Here is our target, a VapC family toxin from a type II toxin-antitoxin system of Oligoflexus: MIVDTNVLSSVFNKNIERQAIARDFLSRLGIIKTSVIVLYEIEYGLVRSGSMKSLASFKILAQRSVRAYPVDEEIALLAANMRAEQEAIGQTLHIEDLLIGATAKALGVPVATANEKDFAPWQIEIVNPFKDVAGKAKK

And here is the nanobody we start from: EVQLVESGGGVVQPGGSLRLSCVASRIDVSENAMAWYRQTPGNQRDWLATIYVSGLTIYADSVKGRFTVSRDNAKNTVYLQMNSLRPEDTALYYCRDEDNEYWGQGTLVTVSS

Backbone model:
């Protein structure tokens, strides 16, 4: 299973219920498999916001429990083809989601995400750890 | 070297059941995420189910409710219980250690009337 940015980053979410759900889900996986693009997005967000304590904590988590897959030629070409297909029907996906989805597609594994629509074009299995509590998290 | 040996494949009628076994050596199935995949000729391997160290199980939609992954730590074995088998379940079935990325050699399941 490839873990998307919005699941992994939720370990720093200000909403304590969402944070607890993410921490519990991720702890059950053992090794957290993801894309290097997810690491990029989390690092950028934490550095940009000046969240140096969270950045230090994330680096420890990543060293202990995260395995990030690189973007190789197969993944790049899958993402390029999906981008072209989506643009042909008037849809635009962010390059990051294209590369993350391509990684899960190439490996033939599910994606864990809070935003299922971002990965629907890939026709891959989706796990949303937050959908059972969506009504509680709105306030 | 890690070895994963699948067994229990065979020929079964539609609606029948089979239990596949994956015996591991040189790893501990209780300490690794273990998965089942299947492959038909000319296609990529399709993920079916994973059992995590915590005991969490996840399934592909196509097999949810029909297939069950489990393990017996004392026998160092992972199982796939397949119920309500259909002709489209005909494939070569692979066990995989997801954490160390080792594949078994596969066991053939044929569902035919």
């Amino acid at each position: 299973m490839i873990v998307d940015t919005n699941v992994l980053s939720s370990v720093f979410n200000k909403n304590i219920e969402r944070q607890a759900i993410a921490r519990d889900f991720l702890s059950r996986l053992g090794i957290i498999k993801t894309s290097v693009i997810v690491l990029y997005e989390i690092e950028y967000g934490l550095v940009r916001s000046g969240s140096m304590k969270s950045l230090a904590s994330f680096k420890i988590l990543a060293q202990r429990s995260v395995r990030a897959y690189p973007v190789d030629e197969e993944i790049a070409l899958l993402a390029a083809n999906m981008r072209a297909e989506q643009e042909a029907i008037g849809q635009t996906l962010h390059i990051e989601d294209l590369l993350i989805g391509a990684t899960a597609k190439a490996l033939g594994v599910p994606v864990a995400t809070a935003n299922e629509k971002d990965f629907a074009p890939w026709q891959i299995e989706i796990v949303n750890p937050f959908k059972d509590v969506a009504g509680k998290a709105k306030k | 070297e890690v070895q994963l040996v699948e067994s229990g494949g065979g020929v079964v009628q539609p609606g029948g059941s089979l239990r596949l076994s994956c015996v591991a050596s040189r790893i501990d199935v209780s300490e690794n995420a273990m998965a089942w995949y299947r492959q038909t000729p000319g296609n990529q391997r399709d993920w079916l189910a994973t059992i995590y160290v915590s005991g969490l199980t996840i399934y592909a939609d196509s097999v949810k409710g029909r297939f069950t992954v489990s393990r017996d730590n004392a026998k160092n074995t992972v199982y796939l219980q397949m119920n309500s088998l259909r002709p489209e379940d005909t494939a070569l079935y692979y066990c995989r250690d997801e954490d160390n990325e080792y594949w078994g050699q596969g066991t053939l399941v044929t569902v035919s009337s």

We number each chain sequentially, without an antibody numbering scheme. The site on the target combines helical residues (Phe25, Arg28, Leu29, Lys105), strand residues (Lys33, Arg67, Tyr69) and loop residues, including Met1, Ile31, Pro110 and Glu125. The nanobody meets it with CDR2, CDR3 and part of its framework.

Every structure and outcome here is a computer prediction, with no experiment to confirm it. Each candidate is built on the working design, our best so far, and compared with it.

## Candidate 1: S54G/L56P/D99N

In the binder's CDR2, Ser54 lies against the target's Arg28 and hydrogen-bonds to its backbone, while Leu56 grazes Arg28 and Leu29. In CDR3, Asp99 touches the target's Ile31 and makes a backbone hydrogen bond with Arg67.

With these substitutions, the nanobody likely ranks far below the working design. No reliable pose emerges. We have removed a hydroxyl and a charge and altered backbone flexibility all at once, so we cannot assign the blame.

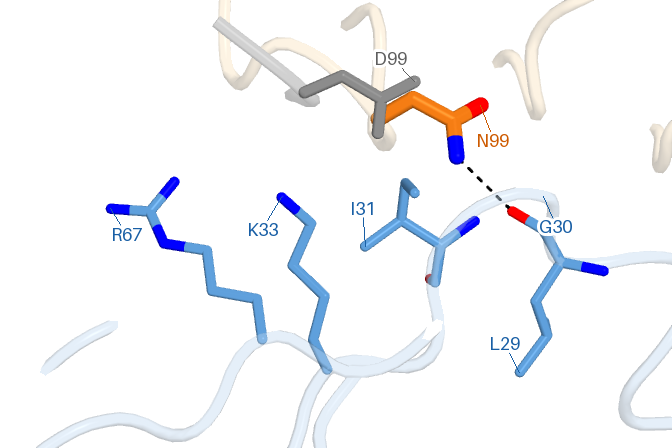
D99N near the target's Ile31, Lys33 and Arg67, with the old side chain gray, the new one orange and target residues blue. These views use one predicted model apiece and draw its polar contacts as dashes; the text counts only contacts that most of the models share.

## Candidate 2: Y52R/S54F/I58L

Now we stay within CDR2. Tyr52 rests on the target's Met1 and Leu29, Ser54 holds Arg28, and Ile58 touches Met1.

If we make these substitutions, binding is likely to be much poorer. The complex cannot be placed with confidence. A charge on a greasy patch, or a ring replacing a small serine, could be responsible.

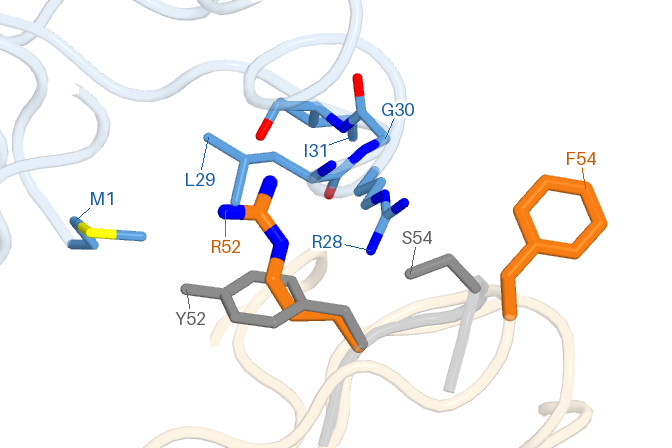
S54F and Y52R, overlaid on the earlier pose, near the target's Met1, Arg28 and Leu29.

## Candidate 3: I58L

Let's take one of those alone, swapping the isoleucine that touches the target's Met1 for its isomer.

We try I58L, and predicted binding rises. Leu58 keeps the Met1 contact, although the binder's Tyr52 gives up its own. Branching farther from the backbone may fit the methionine better, and the previous loss probably involved the other substitutions. We carry I58L forward.

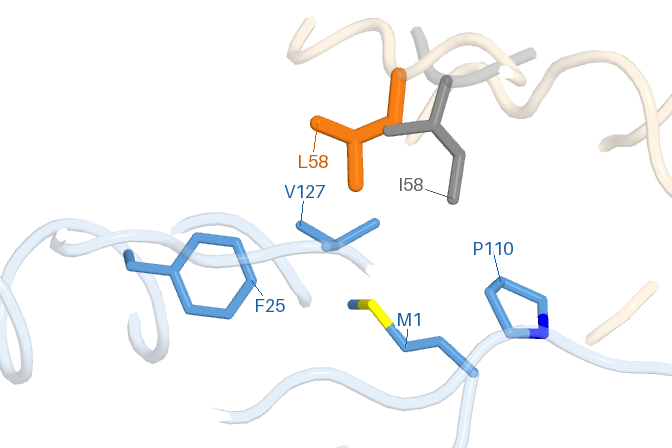
I58L among the target's Met1, Phe25, Pro110 and Val127.

## Candidate 4: G55D

Gly55 sits in CDR2 with no lasting hold on the target.

Versus the working design, G55D is probably the weaker binder. The aspartate finds no partner either, so contacts don't explain this. Perhaps the loop needs a backbone shape that comes most easily to glycine.

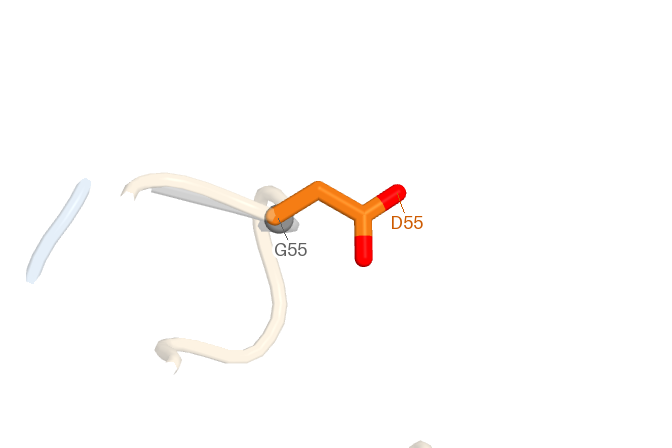
G55D, with no target residue close enough to draw.

## Candidate 5: V53S

Val53 is another CDR2 residue that does not consistently touch the target.

With V53S, the nanobody likely ranks well below the working design. Its placement becomes uncertain, and there is no valine contact whose loss would explain why. Any effect is presumably indirect and may depend on the surrounding sequence.

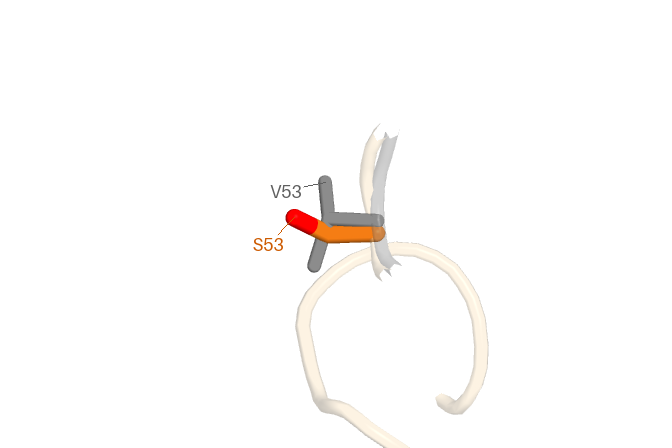
V53S, overlaid on the earlier pose, with no target residue in range.

## Candidate 6: D99V

Back in CDR3, Asp99 leans on the target's Ile31 and shares a backbone hydrogen bond with Arg67.

If we make D99V, binding is likely to be far poorer, and no dependable pose remains. Valine might seem a good neighbor for isoleucine, but the target's Lys33 and Arg67 make this area positive, which probably favors an acid.

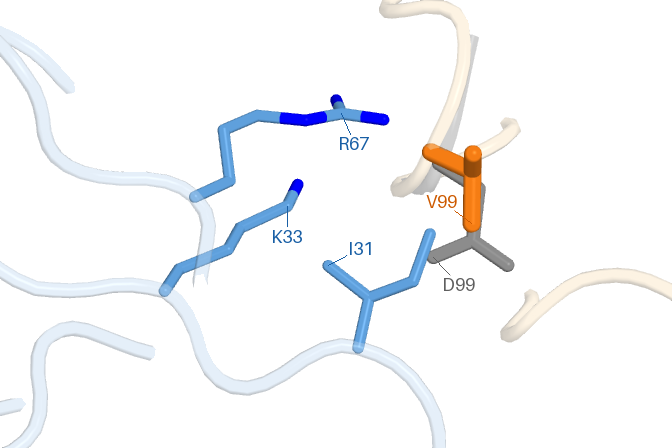
D99V, overlaid on the earlier pose, beside the target's Ile31, Lys33 and Arg67.

## Candidate 7: E98S

Next door, the binder's Glu98 makes a backbone hydrogen bond with the target's Lys33.

We try E98S, and predicted binding drops sharply. The model no longer settles on a pose. Serine could in principle make the same backbone bond, so the missing negative charge is a plausible cause.

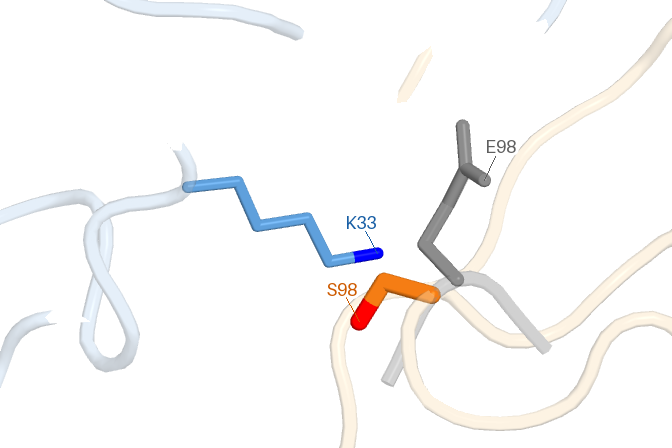
E98S, overlaid on the earlier pose, beside the target's Lys33.

## Candidate 8: Y52W/L58S/D99E

These three binder positions touch the target's Leu29, its Met1, and its Ile31 and Arg67, respectively.

Versus the working design, this variant is probably a much weaker binder, with no trustworthy pose. A larger ring, a lost hydrophobic side chain and a longer acid could each contribute. Keeping the charge at position 99 is not enough to protect this combination.

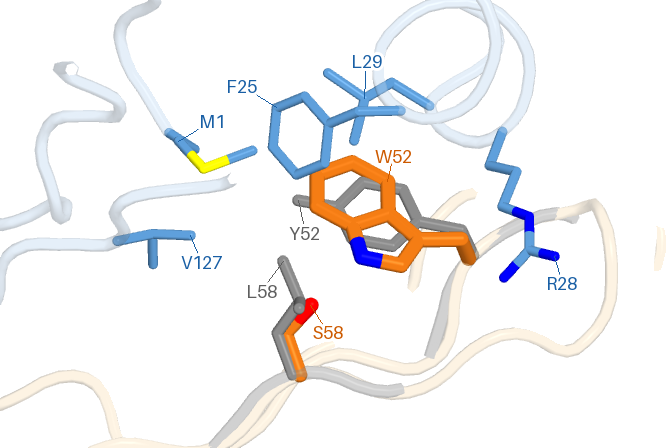
Y52W and L58S, overlaid on the earlier pose, near the target's Met1, Leu29 and Val127.

## Candidate 9: E98D

We return to Glu98, the backbone partner of the target's Lys33, and shorten it by one carbon.

With E98D, the nanobody likely ranks above the working design. The backbone bond stays, and the neighboring Asp99 gains a salt bridge with Lys33. The shorter acid may let the loop settle into a better position while preserving its charge. We keep E98D.

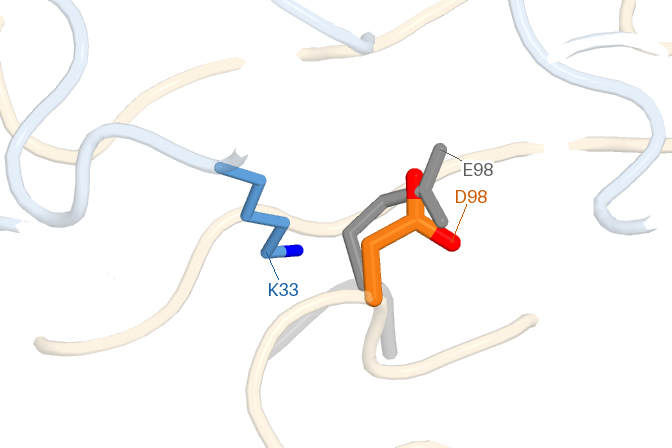
E98D beside the target's Lys33.

## Candidate 10: E31K

Here we reverse the charge of the binder's Glu31, a CDR1 residue with no regular partner on the target.

If we make E31K, binding is likely to be comparable. Lysine stays out of the interface too, which probably explains the indifference. The working design is unchanged.

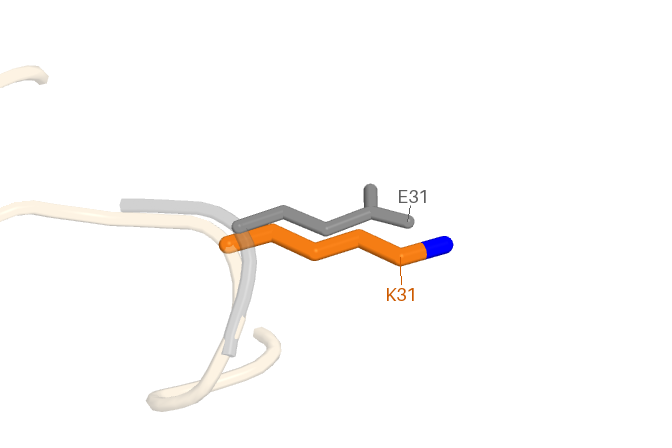
E31K, with no target residue near enough to show.

## Candidate 11: Y59P

Tyr59 follows Leu58 in CDR2 and has no persistent target contact of its own.

We try Y59P, and predicted binding falls steeply. Proline makes no contact either, but things shift around it. The binder's Leu58 loses the target's Met1, Tyr52 regains it, and framework Gln44 loses a hydrogen bond to the backbone of the target's Lys105. Proline, rigid and lacking an amide hydrogen, may distort the segment that presents Leu58.

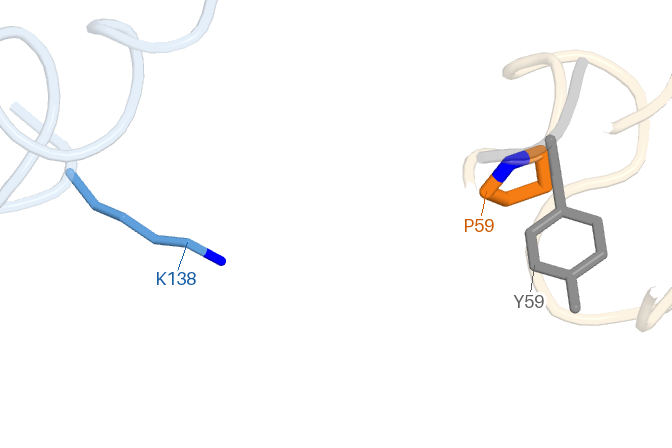
Y59P, shown with the target's Lys138.

## Candidate 12: Y52I

The binder's Tyr52 currently rests against the target's Leu29.

Versus the working design, Y52I is probably a far weaker binder. We get no convincing pose. Being hydrophobic seems insufficient here: isoleucine lacks the reach, flat face and hydroxyl of tyrosine.

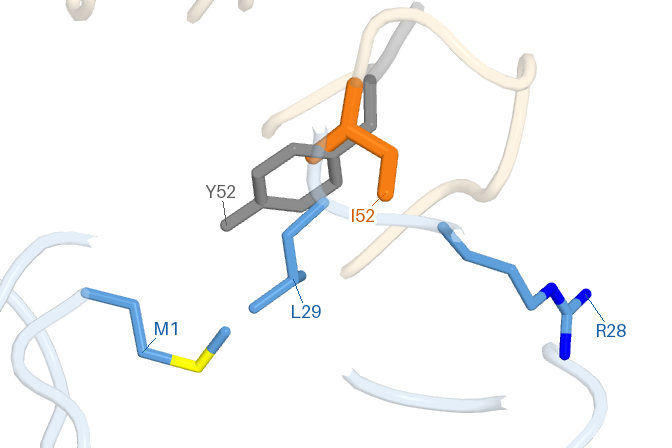
Y52I, overlaid on the earlier pose, near the target's Met1, Arg28 and Leu29.

## Candidate 13: E31K/V53S/T57K

None of these binder residues, Glu31 in CDR1 or Val53 and Thr57 in CDR2, reliably touches the target.

With all three substitutions, the nanobody likely ranks above the working design. The new side chains also stay clear, but Leu58 now reaches the target's Val127, perhaps through a small shift in CDR2.

Notice that E31K alone was predicted to be neutral, and V53S very harmful in an earlier background. We have not seen T57K alone, so the credit belongs to the set, and we carry all three forward.

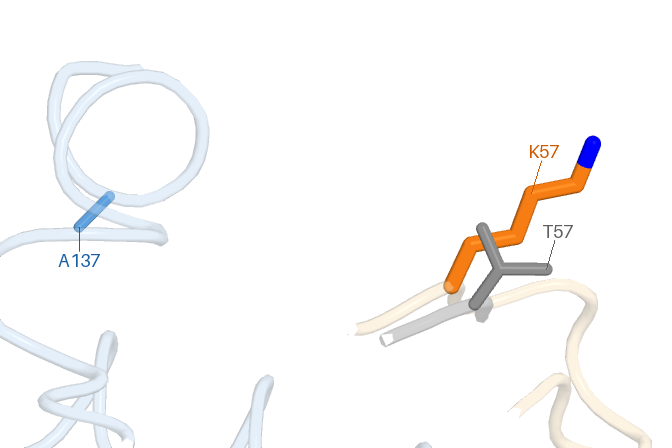
T57K, shown with the target's Ala137.

## Candidate 14: Y52W

Now we enlarge Tyr52, the binder's contact with the target's Leu29, on its own.

If we make Y52W, binding is likely to be poorer. Tryptophan touches both Leu29 and Met1, so an added contact need not help. A ring appears to preserve the pose where isoleucine did not, but this one may be too bulky.

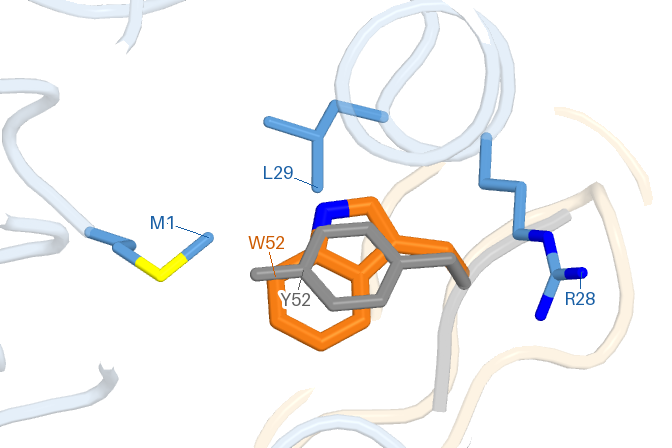
Y52W near the target's Met1, Arg28 and Leu29.

## Candidate 15: S54R/R96Y/D98L

The binder's Ser54 bonds to the backbone of the target's Arg28. In CDR3, Arg96 has no stable contact, and Asp98 makes the backbone bond with Lys33.

We try this trio, and predicted binding drops heavily, leaving the pose unresolved. Arginine beside the target's arginine, or a lost acid beside its lysine, could explain it, though we cannot separate them.

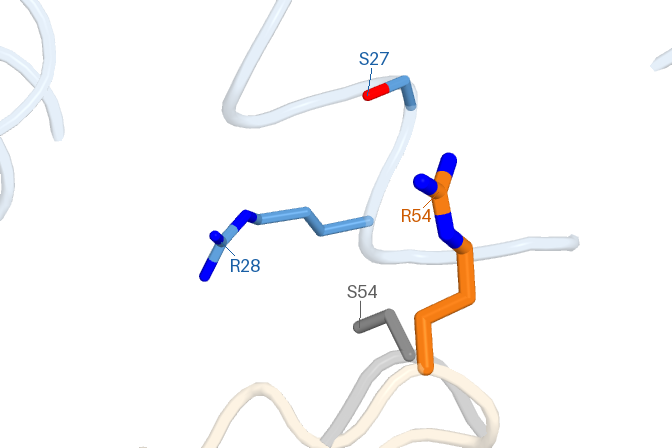
S54R, overlaid on the earlier pose, near the target's Ser27 and Arg28.

## Candidate 16: S53K/L58I/D98L

On the binder, Ser53 stays off the target, Leu58 touches its Met1 and Val127, and Asp98 bonds to its Lys33.

Versus the working design, this variant is probably much the weaker binder, without a credible pose. It undoes the leucine substitution and removes the acid at 98. Both fit earlier hints, but the new lysine may also contribute.

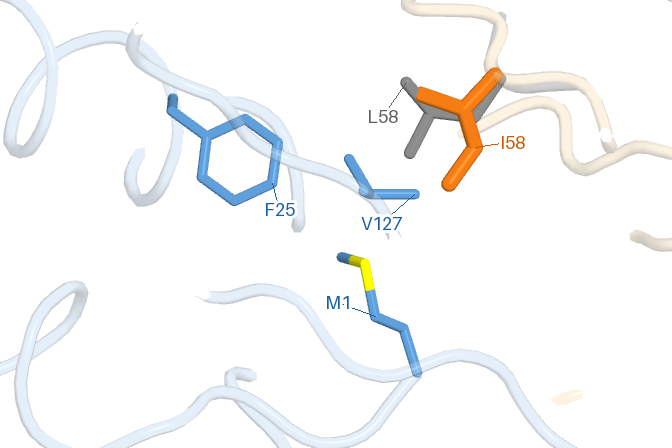
L58I, overlaid on the earlier pose, near the target's Met1, Phe25 and Val127.

## What the target wants

Our best design is candidate 13, which differs from the start by E31K/V53S/T57K/I58L/E98D: EVQLVESGGGVVQPGGSLRLSCVASRIDVSKNAMAWYRQTPGNQRDWLATIYSSGLKLYADSVKGRFTVSRDNAKNTVYLQMNSLRPEDTALYYCRDDDNEYWGQGTLVTVSS

It is predicted to bind far better than the starting nanobody, with moderate confidence in the modelled interface.

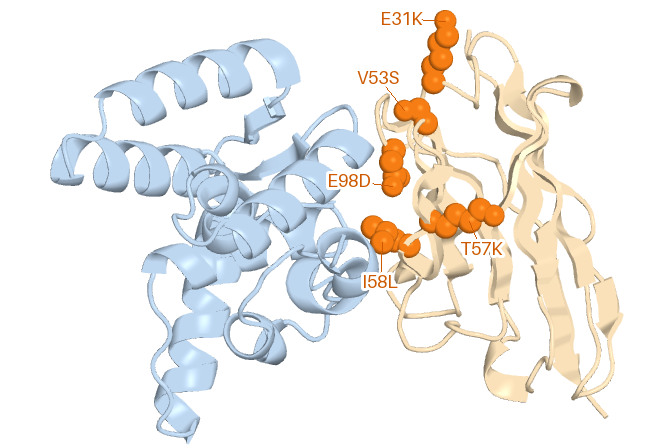
The whole final complex, with the target pale blue, the binder pale orange and side chains that differ from the start as orange spheres.

So what do the predictions favor? In CDR2, they favor a close hydrophobic fit: tyrosine at 52 against the target's Leu29, and leucine at 58 against Met1 and Val127. The binder's Ser54 bonds to the backbone of Arg28, and Leu56 lies against Phe25 and Arg28, though neither was changed alone.

In CDR3, they favor acids facing the target's positive strands: aspartates at 98 and 99 by Lys33, plus the untested Glu101, which pairs with Arg67 and hydrogen-bonds to Tyr69. The framework's Trp47, Ala60 and Asp61, also untested, meet the target around Pro110 and Glu125, although Asp61 brings a like charge close to that glutamate.

The predictions argue against neutralizing 98 or 99, resizing Tyr52, putting aspartate at 55 or putting proline at 59. And they favor judging substitutions in context, even at positions that never hold the target themselves.